A nanobody against a RidA family protein

The starting design is a nanobody (VHH) that sits against a RidA family protein from Roseobacteraceae, with its framework resting on the target's helices and its CDR3 reaching toward a neighbouring strand and loop. All structures and binding outcomes here are computed predictions, not assay results.

Target sequence: MQDIARFHTATRMSQMVIHNGTIYLAGQVGNRGDSVADQTRTCLEKVDALLAEAGVDKTRILQTTVWLADMADFAEMNSVWDAWVPEGHAPARACGEAKLAHPELTVEVIVIAAARPAPGALEHGDTAR

Starting nanobody: EVQLLESGGGEVQPGGSLRLSCAASGSDFYKDFMSWYRQAPGKQREWVSTITSDGIPIYAESVKGRFTISRDNAKNTLYLQMSSLRAEDTAVYYCARLGFAEDDDSLFTIYWGQGTLVTVKP

Predicted structure:
């Protein structure tokens, strides 16, 4: 039964999991030591890349959680987010403070998205690996 | 180790065409999803197109019908055929390859080329 598709699966985690028409992305982080703006850009570029592998784009995002190491960075993160978010398709978003896996990481972006509802690009990726 | 080299940029008139190439290092190219991104002056880098390992293309809405992504796995080369070019297509175009690490940080890295400039002149 192929009801769960996993992509880029390592020992501890998969970068993307698809089940029942829903895409779950692993939390995306930027490069350690980059500015908050640059870490945010990297996170969103990674989100774009993973969604494209699933045959969709950011207009299919349902929910986004943003973790900031320090809420003082909220405006800087938003300056990047606001330029990226698709007009008319803003996701349900939550943003909060959390210590991240490394002290130089300042932003983590966690995305849940809708897969294509019918036959299409997902027919090729659902059984990969 | 992972190296990407874009070429084919240049100046073109509106309505013109260009073909971009990206030479990628490594024997595992055929397994990778490959992408094009672009960055216009003063703008954030934006996703343009992705091609799956088995050749299925995906496009951003702004380029559908005008751009064609393709790959040649024997040559480890990614292509972007751009047609009906418009002034808003002026940007540095970047080839991108997804890198996957199995360490505890579970890092997912995008490897970028240095970019090739496309200028659509009025």
């Amino acid at each position: 039964m192929q009801d769960i598709a996993r992509f880029h699966t390592a020992t501890r985690m998969s970068q993307m999991v698809i089940h029942n028409g829903t895409i779950y992305l692993a939390g995306q982080v930027g490069n350690r030591g980059d500015s908050v703006a640059d870490q945010t850009r990297t996170c969103l570029e990674k989100v774009d890349a993973l969604l494209a592998e699933a045959g969709v784009d950011k207009t299919r995002i349902l929910q986004t959680t943003v973790w900031l190491a320090d809420m003082a960075d909220f405006a800087e993160m938003n300056s990047v987010w606001d330029a990226w978010v698709p007009e008319g398709h803003a996701p349900a978003r939550a943003c909060g403070e959390a210590k991240l896996a490394h002290p130089e990481l300042t932003v983590e972006v966690i995305v849940i998205a809708a897969a294509r509802p019918a036959p299409g690009a997902l027919e090729h990726g659902d059984t990969a690996r | 180790e992972v190296q990407l080299l874009e070429s084919g940029g240049g100046e073109v008139q509106p309505g013109g065409s260009l073909r971009l190439s990206c030479a990628a290092s490594g024997s595992d190219f055929y397994k990778d999803f490959m992408s094009w991104y672009r960055q216009a002056p003063g703008k954030q880098r934006e996703w343009v197109s992705t091609i799956t390992s088995d050749g299925i293309p995906i496009y951003a809405e702004s380029v559908k019908g005008r751009f064609t992504i393709s790959r040649d796995n024997a040559k480890n080369t990614l292509y972007l055929q751009m047609s009906s070019l418009r002034a808003e297509d002026t940007a540095v175009y970047y080839c991108a390859r997804l890198g996957f690490a199995e360490d505890d940080d579970s890092l997912f890295t995008i490897y970028w080329g240095q970019g090739t400039l496309v200028t659509v002149k009025p």

Numbering is sequential along each chain and follows no antibody scheme. The binder's Y37, R45, I110 and W112 gather around target E45, with R45 forming a salt bridge. Binder W47 and T50 cover target A52, while binder F108 lies against target Q15, K46 and L50. Each new design is compared with the incumbent, the best so far.

Do L to Y at position 98 and D to E at position 105 tend to improve or spoil binding? They are predicted to spoil it. In CDR3, L98 rests on target A49 and E53, whereas Y98 meets target H8. The previously free position 105 reaches target A10 and hydrogen-bonds to T11. The nanobody docks differently, so these contacts do not simply add to the old interface.

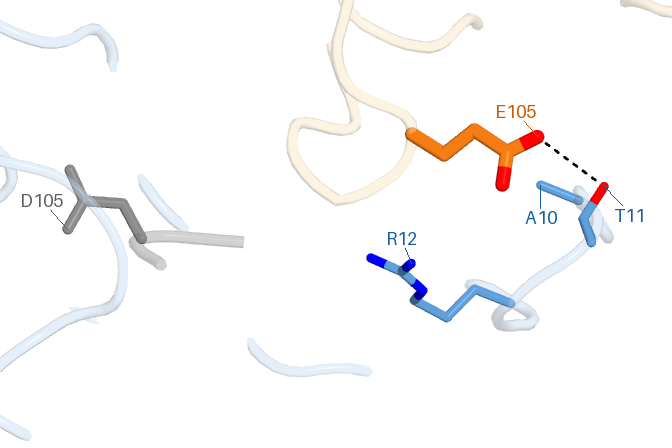
D to E at position 105 near target A10, T11 and R12, with the old binder laid onto the new pose, the old side chain gray, the new orange and target residues blue. Only one of the repeated predictions is pictured each time, with dashes for its possible hydrogen bonds; a bond that most other predictions lack is treated as absent in the text.

Do D to H at position 54 and E to L at position 102 make the binder stickier? No, far less sticky in the prediction. D54 in CDR2 has no lasting contact, and E102 in CDR3 only grazes target A10 and T11. The new design cannot be placed reliably, and those sparse contacts do not explain why.

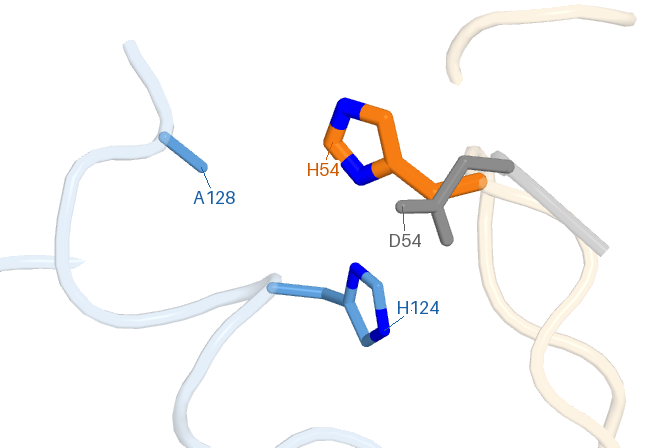
D to H at position 54, laid onto the earlier pose, with target H124 and A128.

Could F to Y at both positions 33 and 108 cost the binder some grip? Yes, the predicted grip loosens greatly. F33 in CDR1 leans on target E53, and F108 in CDR3 nestles against target Q15, K46 and L50. With tyrosines, no dependable docking emerges. An added hydroxyl may be hard to accommodate, though either site could be responsible.

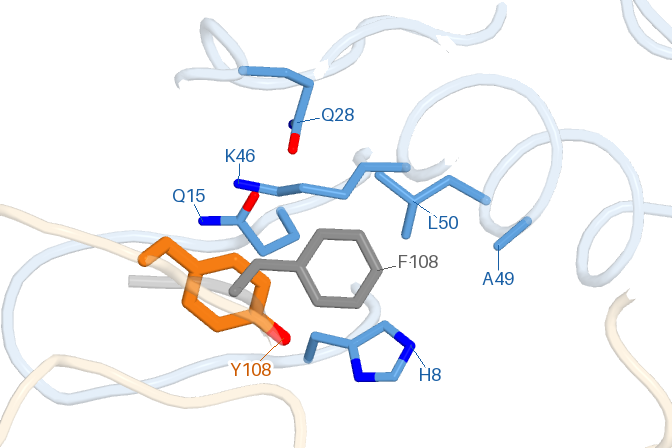
F to Y at position 108 among target H8, Q15, K46 and L50.

Does binding improve or suffer with D to Y at position 104 and F to E at position 108? It is expected to suffer. Position 104 loses target R12, and E108 merely brushes target N31 in a different binding arrangement. A charged glutamate is probably a poor substitute for a ring beside the target's nonpolar L50.

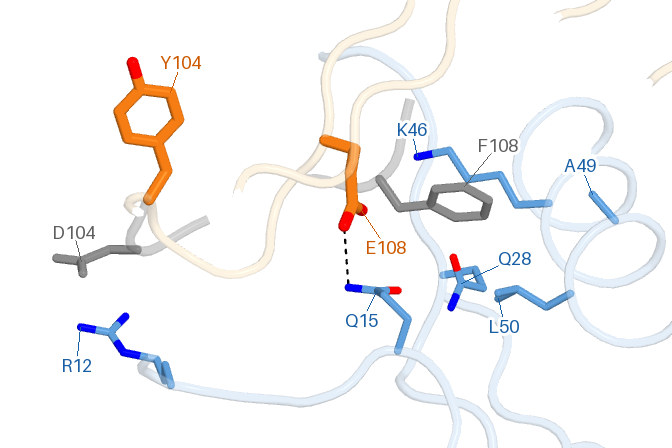
F to E at position 108 and D to Y at position 104, with target R12, Q15, K46 and L50.

Is the binder stickier with I to N at position 58 and L to I at position 107? Yes, much stickier by prediction, and this design becomes the incumbent. In CDR2, I58 only skims target A52 and G55, whereas N58 hydrogen-bonds to the backbone of target A52 and V56 and rests on G55. An amide suits the exposed backbone at a helix end. Position 107 loses its faint touch on target V29 and the binder shifts, so asparagine cannot take sole credit.

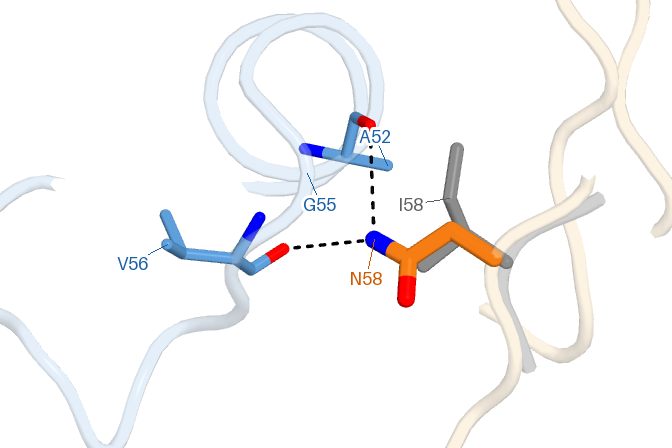
I to N at position 58 beside target A52, G55 and V56.

Could F to S at position 33 and F to L at position 100 weaken the grip? No, the modelled grip tightens, and both are carried forward. S33 keeps contact with target E53 and adds a hydrogen bond that phenylalanine cannot offer. In CDR3, L100 retains target H8 and Q15 but leaves A10. The binder shifts again, and its N58 gains a hydrogen bond to target R116.

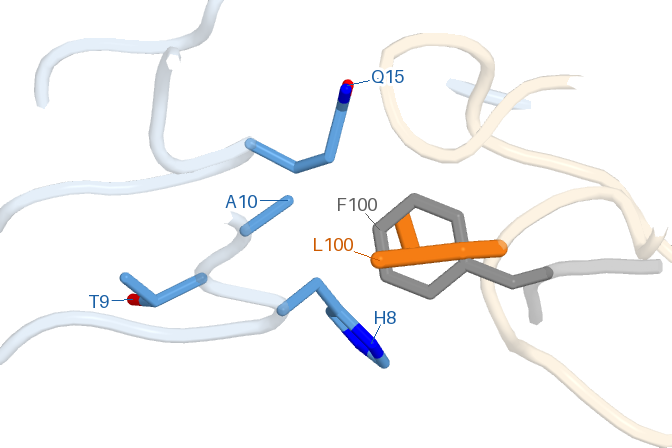
F to L at position 100 near target H8, A10 and Q15.

Do G to N at position 99 and L to I at position 100 improve or spoil binding? They are predicted to spoil it badly. Position 99 loses its light touch on target H8. I100 still meets target H8 and Q15, but binder F108 loses both. Removing a flexible glycine or branching the next side chain nearer the backbone may distort CDR3.

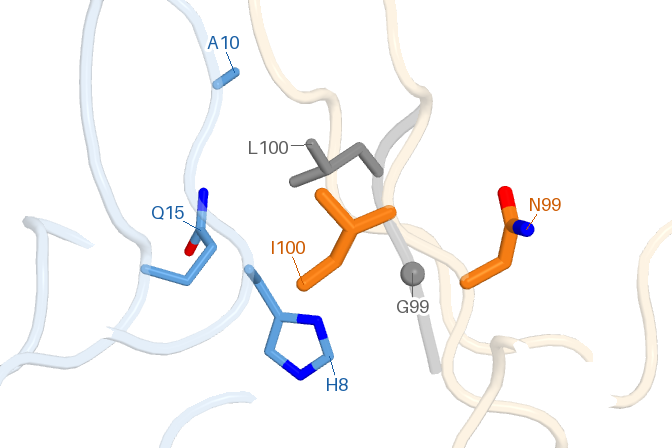
L to I at position 100 and G to N at position 99, with target H8, A10 and Q15.

Do F to L at position 108 and I to L at position 110 make the binder stickier? Yes, it is computed to be stickier, and this is the new incumbent. L108 gives up some packing but keeps target H8, Q15, L50 and the backbone hydrogen bond to K46. L110 still lies on target E45 and K46. Binder Y37 regains its hydrogen bond to the backbone of target E45, and binder Q44 bonds to that of V80, suggesting that the leucines let the framework settle.

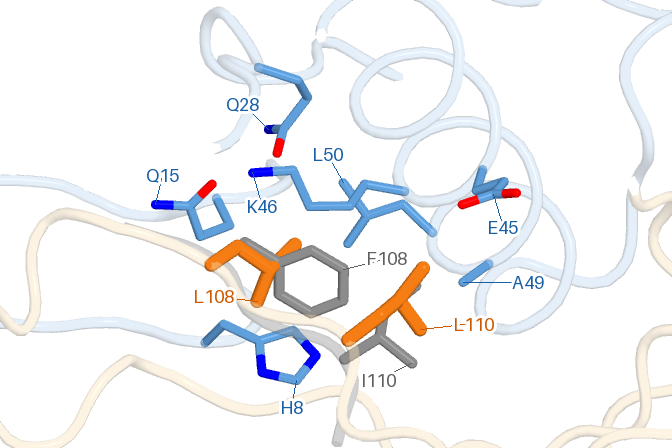
F to L at position 108 and I to L at position 110, with target H8, Q15, E45, K46 and L50.

Could N to H at position 58 and L to S at position 108 cost some grip? Yes, the predicted grip loosens. H58 stays on target G55 but lacks asparagine's bonds to the backbone. S108 hydrogen-bonds to target Q15, Q28 and K46 while abandoning H8 and L50. The new polar contacts apparently cannot repay the combined losses.

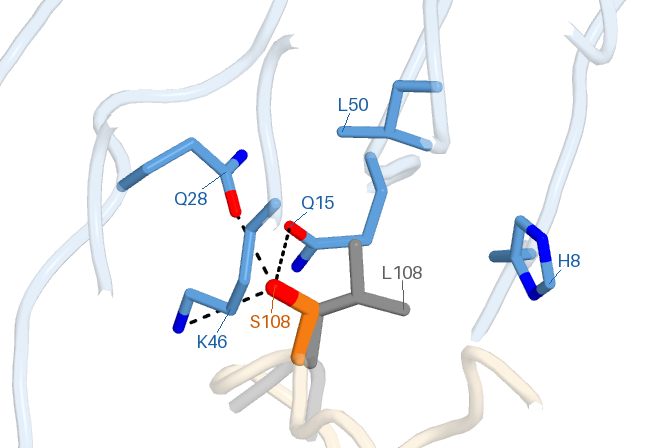
L to S at position 108 among target H8, Q15, Q28, K46 and L50.

Do L to F at position 98 and S to N at position 106 help or harm binding? They harm predicted binding severely. F98 keeps target A49 and L50, trading H8 for K46 and E53. N106 keeps the backbone bond to target Q15 and adds R12 and M13. Binder L100, however, loses target Q15, so the extra bulk may disturb nearby packing.

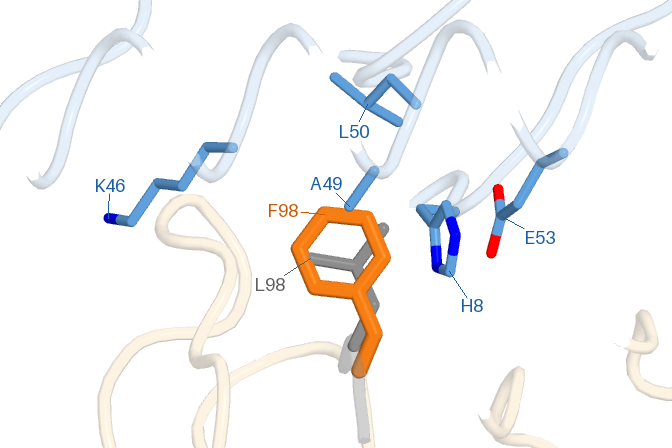
L to F at position 98 near target H8, K46, A49, L50 and E53.

Does L to H at both positions 100 and 110 give a stickier binder? No, it is expected to be much less sticky. H100 keeps target H8 but loses Q15, and H110 keeps target E45 but loses K46. Flat, polar rings probably fit the carbon stretches of those side chains less well than leucine does.

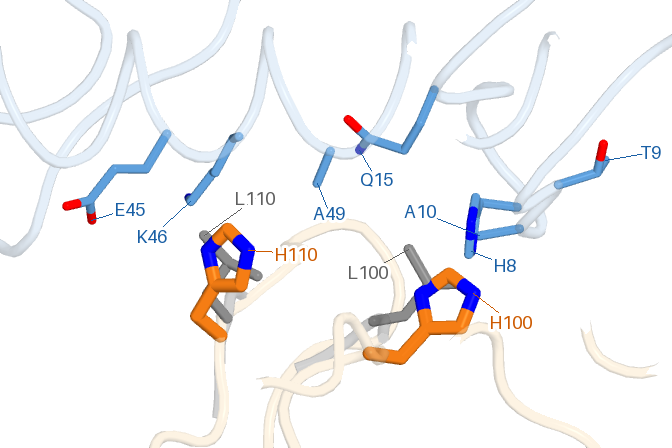
L to H at positions 100 and 110, with target H8, Q15, E45 and K46.

Might T to D at position 50 and L to F at position 108 loosen the grip? Yes, the modelled grip loosens sharply. In CDR2, D50 hardly reaches target A52, which threonine covers. F108 keeps leucine's partners, but the binder shifts and its Y37 and Q44 lose hydrogen bonds. Since earlier incumbents carry F108, suspicion falls on placing a negative charge by the target's acidic helix.

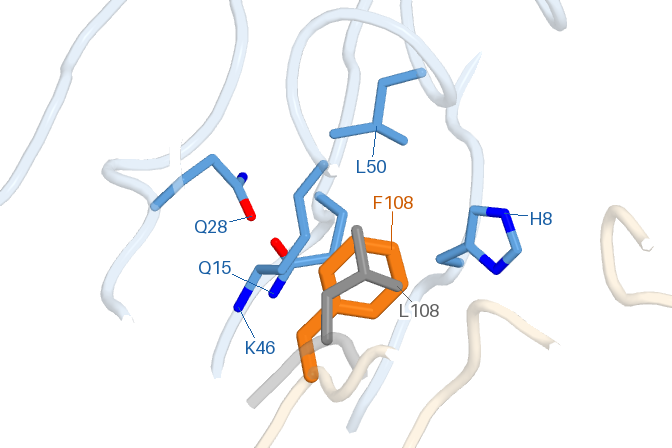
L to F at position 108 among target H8, Q15, K46 and L50.

Do T to N at position 52 and D to G at position 105 tend to improve or spoil binding? The prediction is that they spoil it. N52 in CDR2 presses more firmly on target E53, but binder S33 loses its hydrogen bond there. G105 nearly lets go of target A10, and glycine may also slacken the loop.

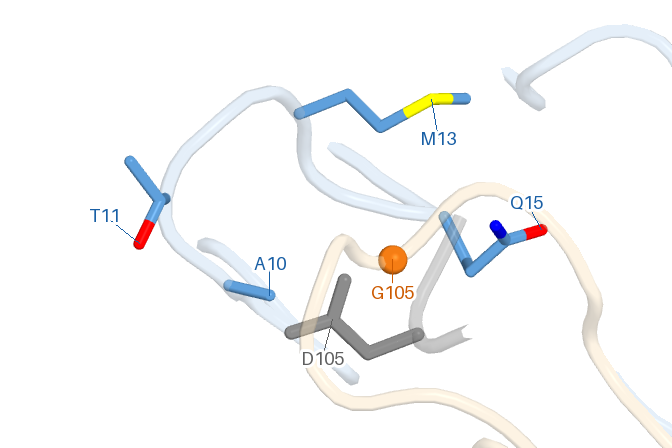
D to G at position 105 near target A10, T11, M13 and Q15.

Do F to I at position 29 and S to D at position 106 make the binder stickier? No, about equally sticky as modelled, so the incumbent stays. Position 29 in CDR1 has no lasting contact either way. D106 keeps the backbone bond to target Q15, meets M13 and forms a salt bridge with R12, whose benefit may be offset by the cost of shedding water.

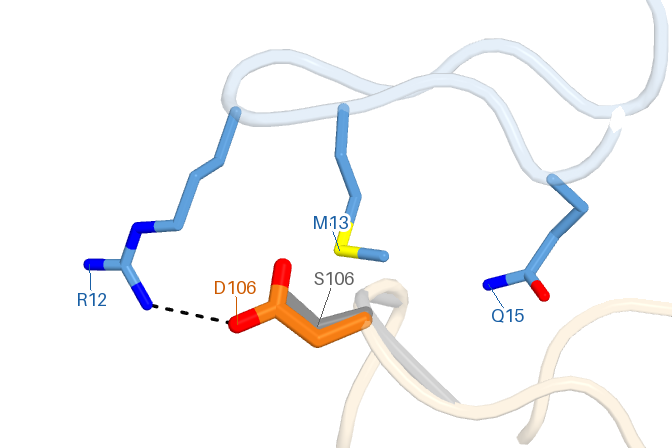
S to D at position 106 beside target R12, M13 and Q15.

Could T to Y at position 50 and L to V at position 110 cost the binder some grip? Yes, a great deal of its predicted grip. Y50 adds target E53 to A52, but the shorter V110 loses target E45 and scarcely reaches K46. Binder Y37 also leaves target E45. Crowding at one site, a gap at the other, or both may unseat the framework.

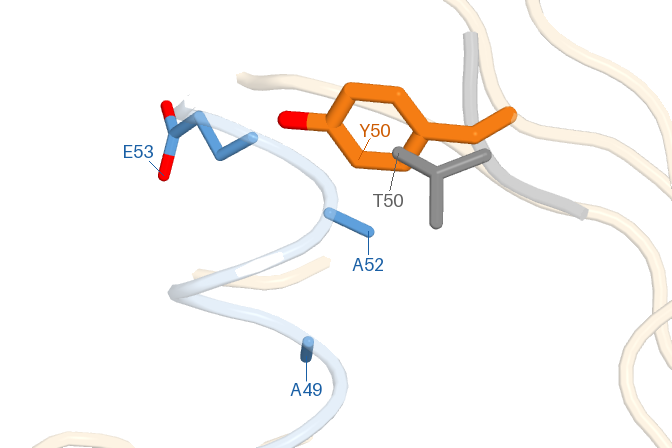
T to Y at position 50 beside target A49, A52 and E53.

Do D to E at position 54 and E to P at position 102 improve or spoil binding? They seem to do neither in the prediction, and the incumbent stays. Neither loop position holds the target before or after, which fits the lack of effect.

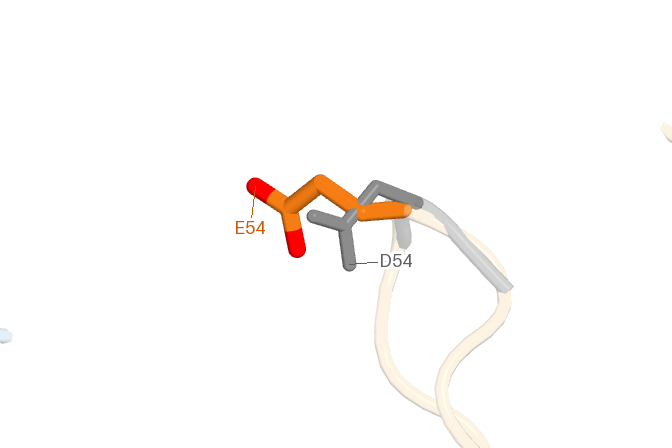
D to E at position 54, with no target residue near enough to draw.

The best design overall carries S33, N58, L100, I107, L108 and L110. It is predicted to bind far better than the starting design, with a confidently modelled interface.

Its sequence: EVQLLESGGGEVQPGGSLRLSCAASGSDFYKDSMSWYRQAPGKQREWVSTITSDGIPNYAESVKGRFTISRDNAKNTLYLQMSSLRAEDTAVYYCARLGLAEDDDSILTLYWGQGTLVTVKP

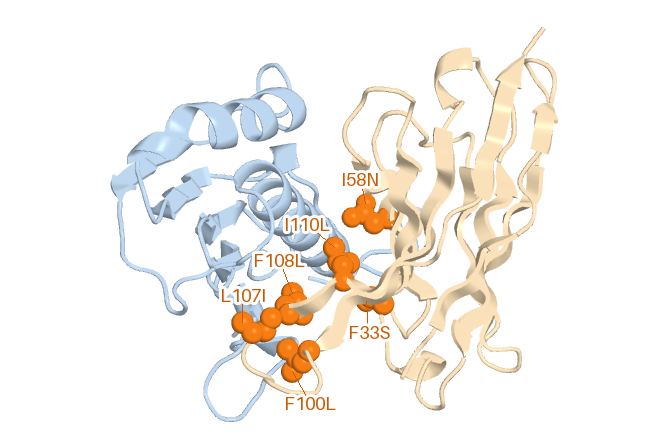
The whole final complex, with the target pale blue, the binder pale orange and side chains that differ from the start as orange spheres.

Against this target, the predictions favor a framework that stays seated, with binder Y37, R45 and W112 around target E45, binder Q44 at target R41 and V80, and binder W47 with a small, neutral T50 over target A52. They favor compact hydrogen-bonding side chains at binder positions 33 and 58, facing target E53 and the backbone at the helix end. In CDR3, they favor leucines at 98, 100, 108 and 110 to cover target H8, Q15, E45, K46, A49 and L50.

Because the replacements come in pairs, advice on any single position is an inference. With that caution, the predictions disfavor aromatic bulk at binder position 98, giving up G99, acid or bulk at 50, polar side chains at 100 and 108, and a short or polar one at 110. They do not reward extra contacts gained at the expense of this core.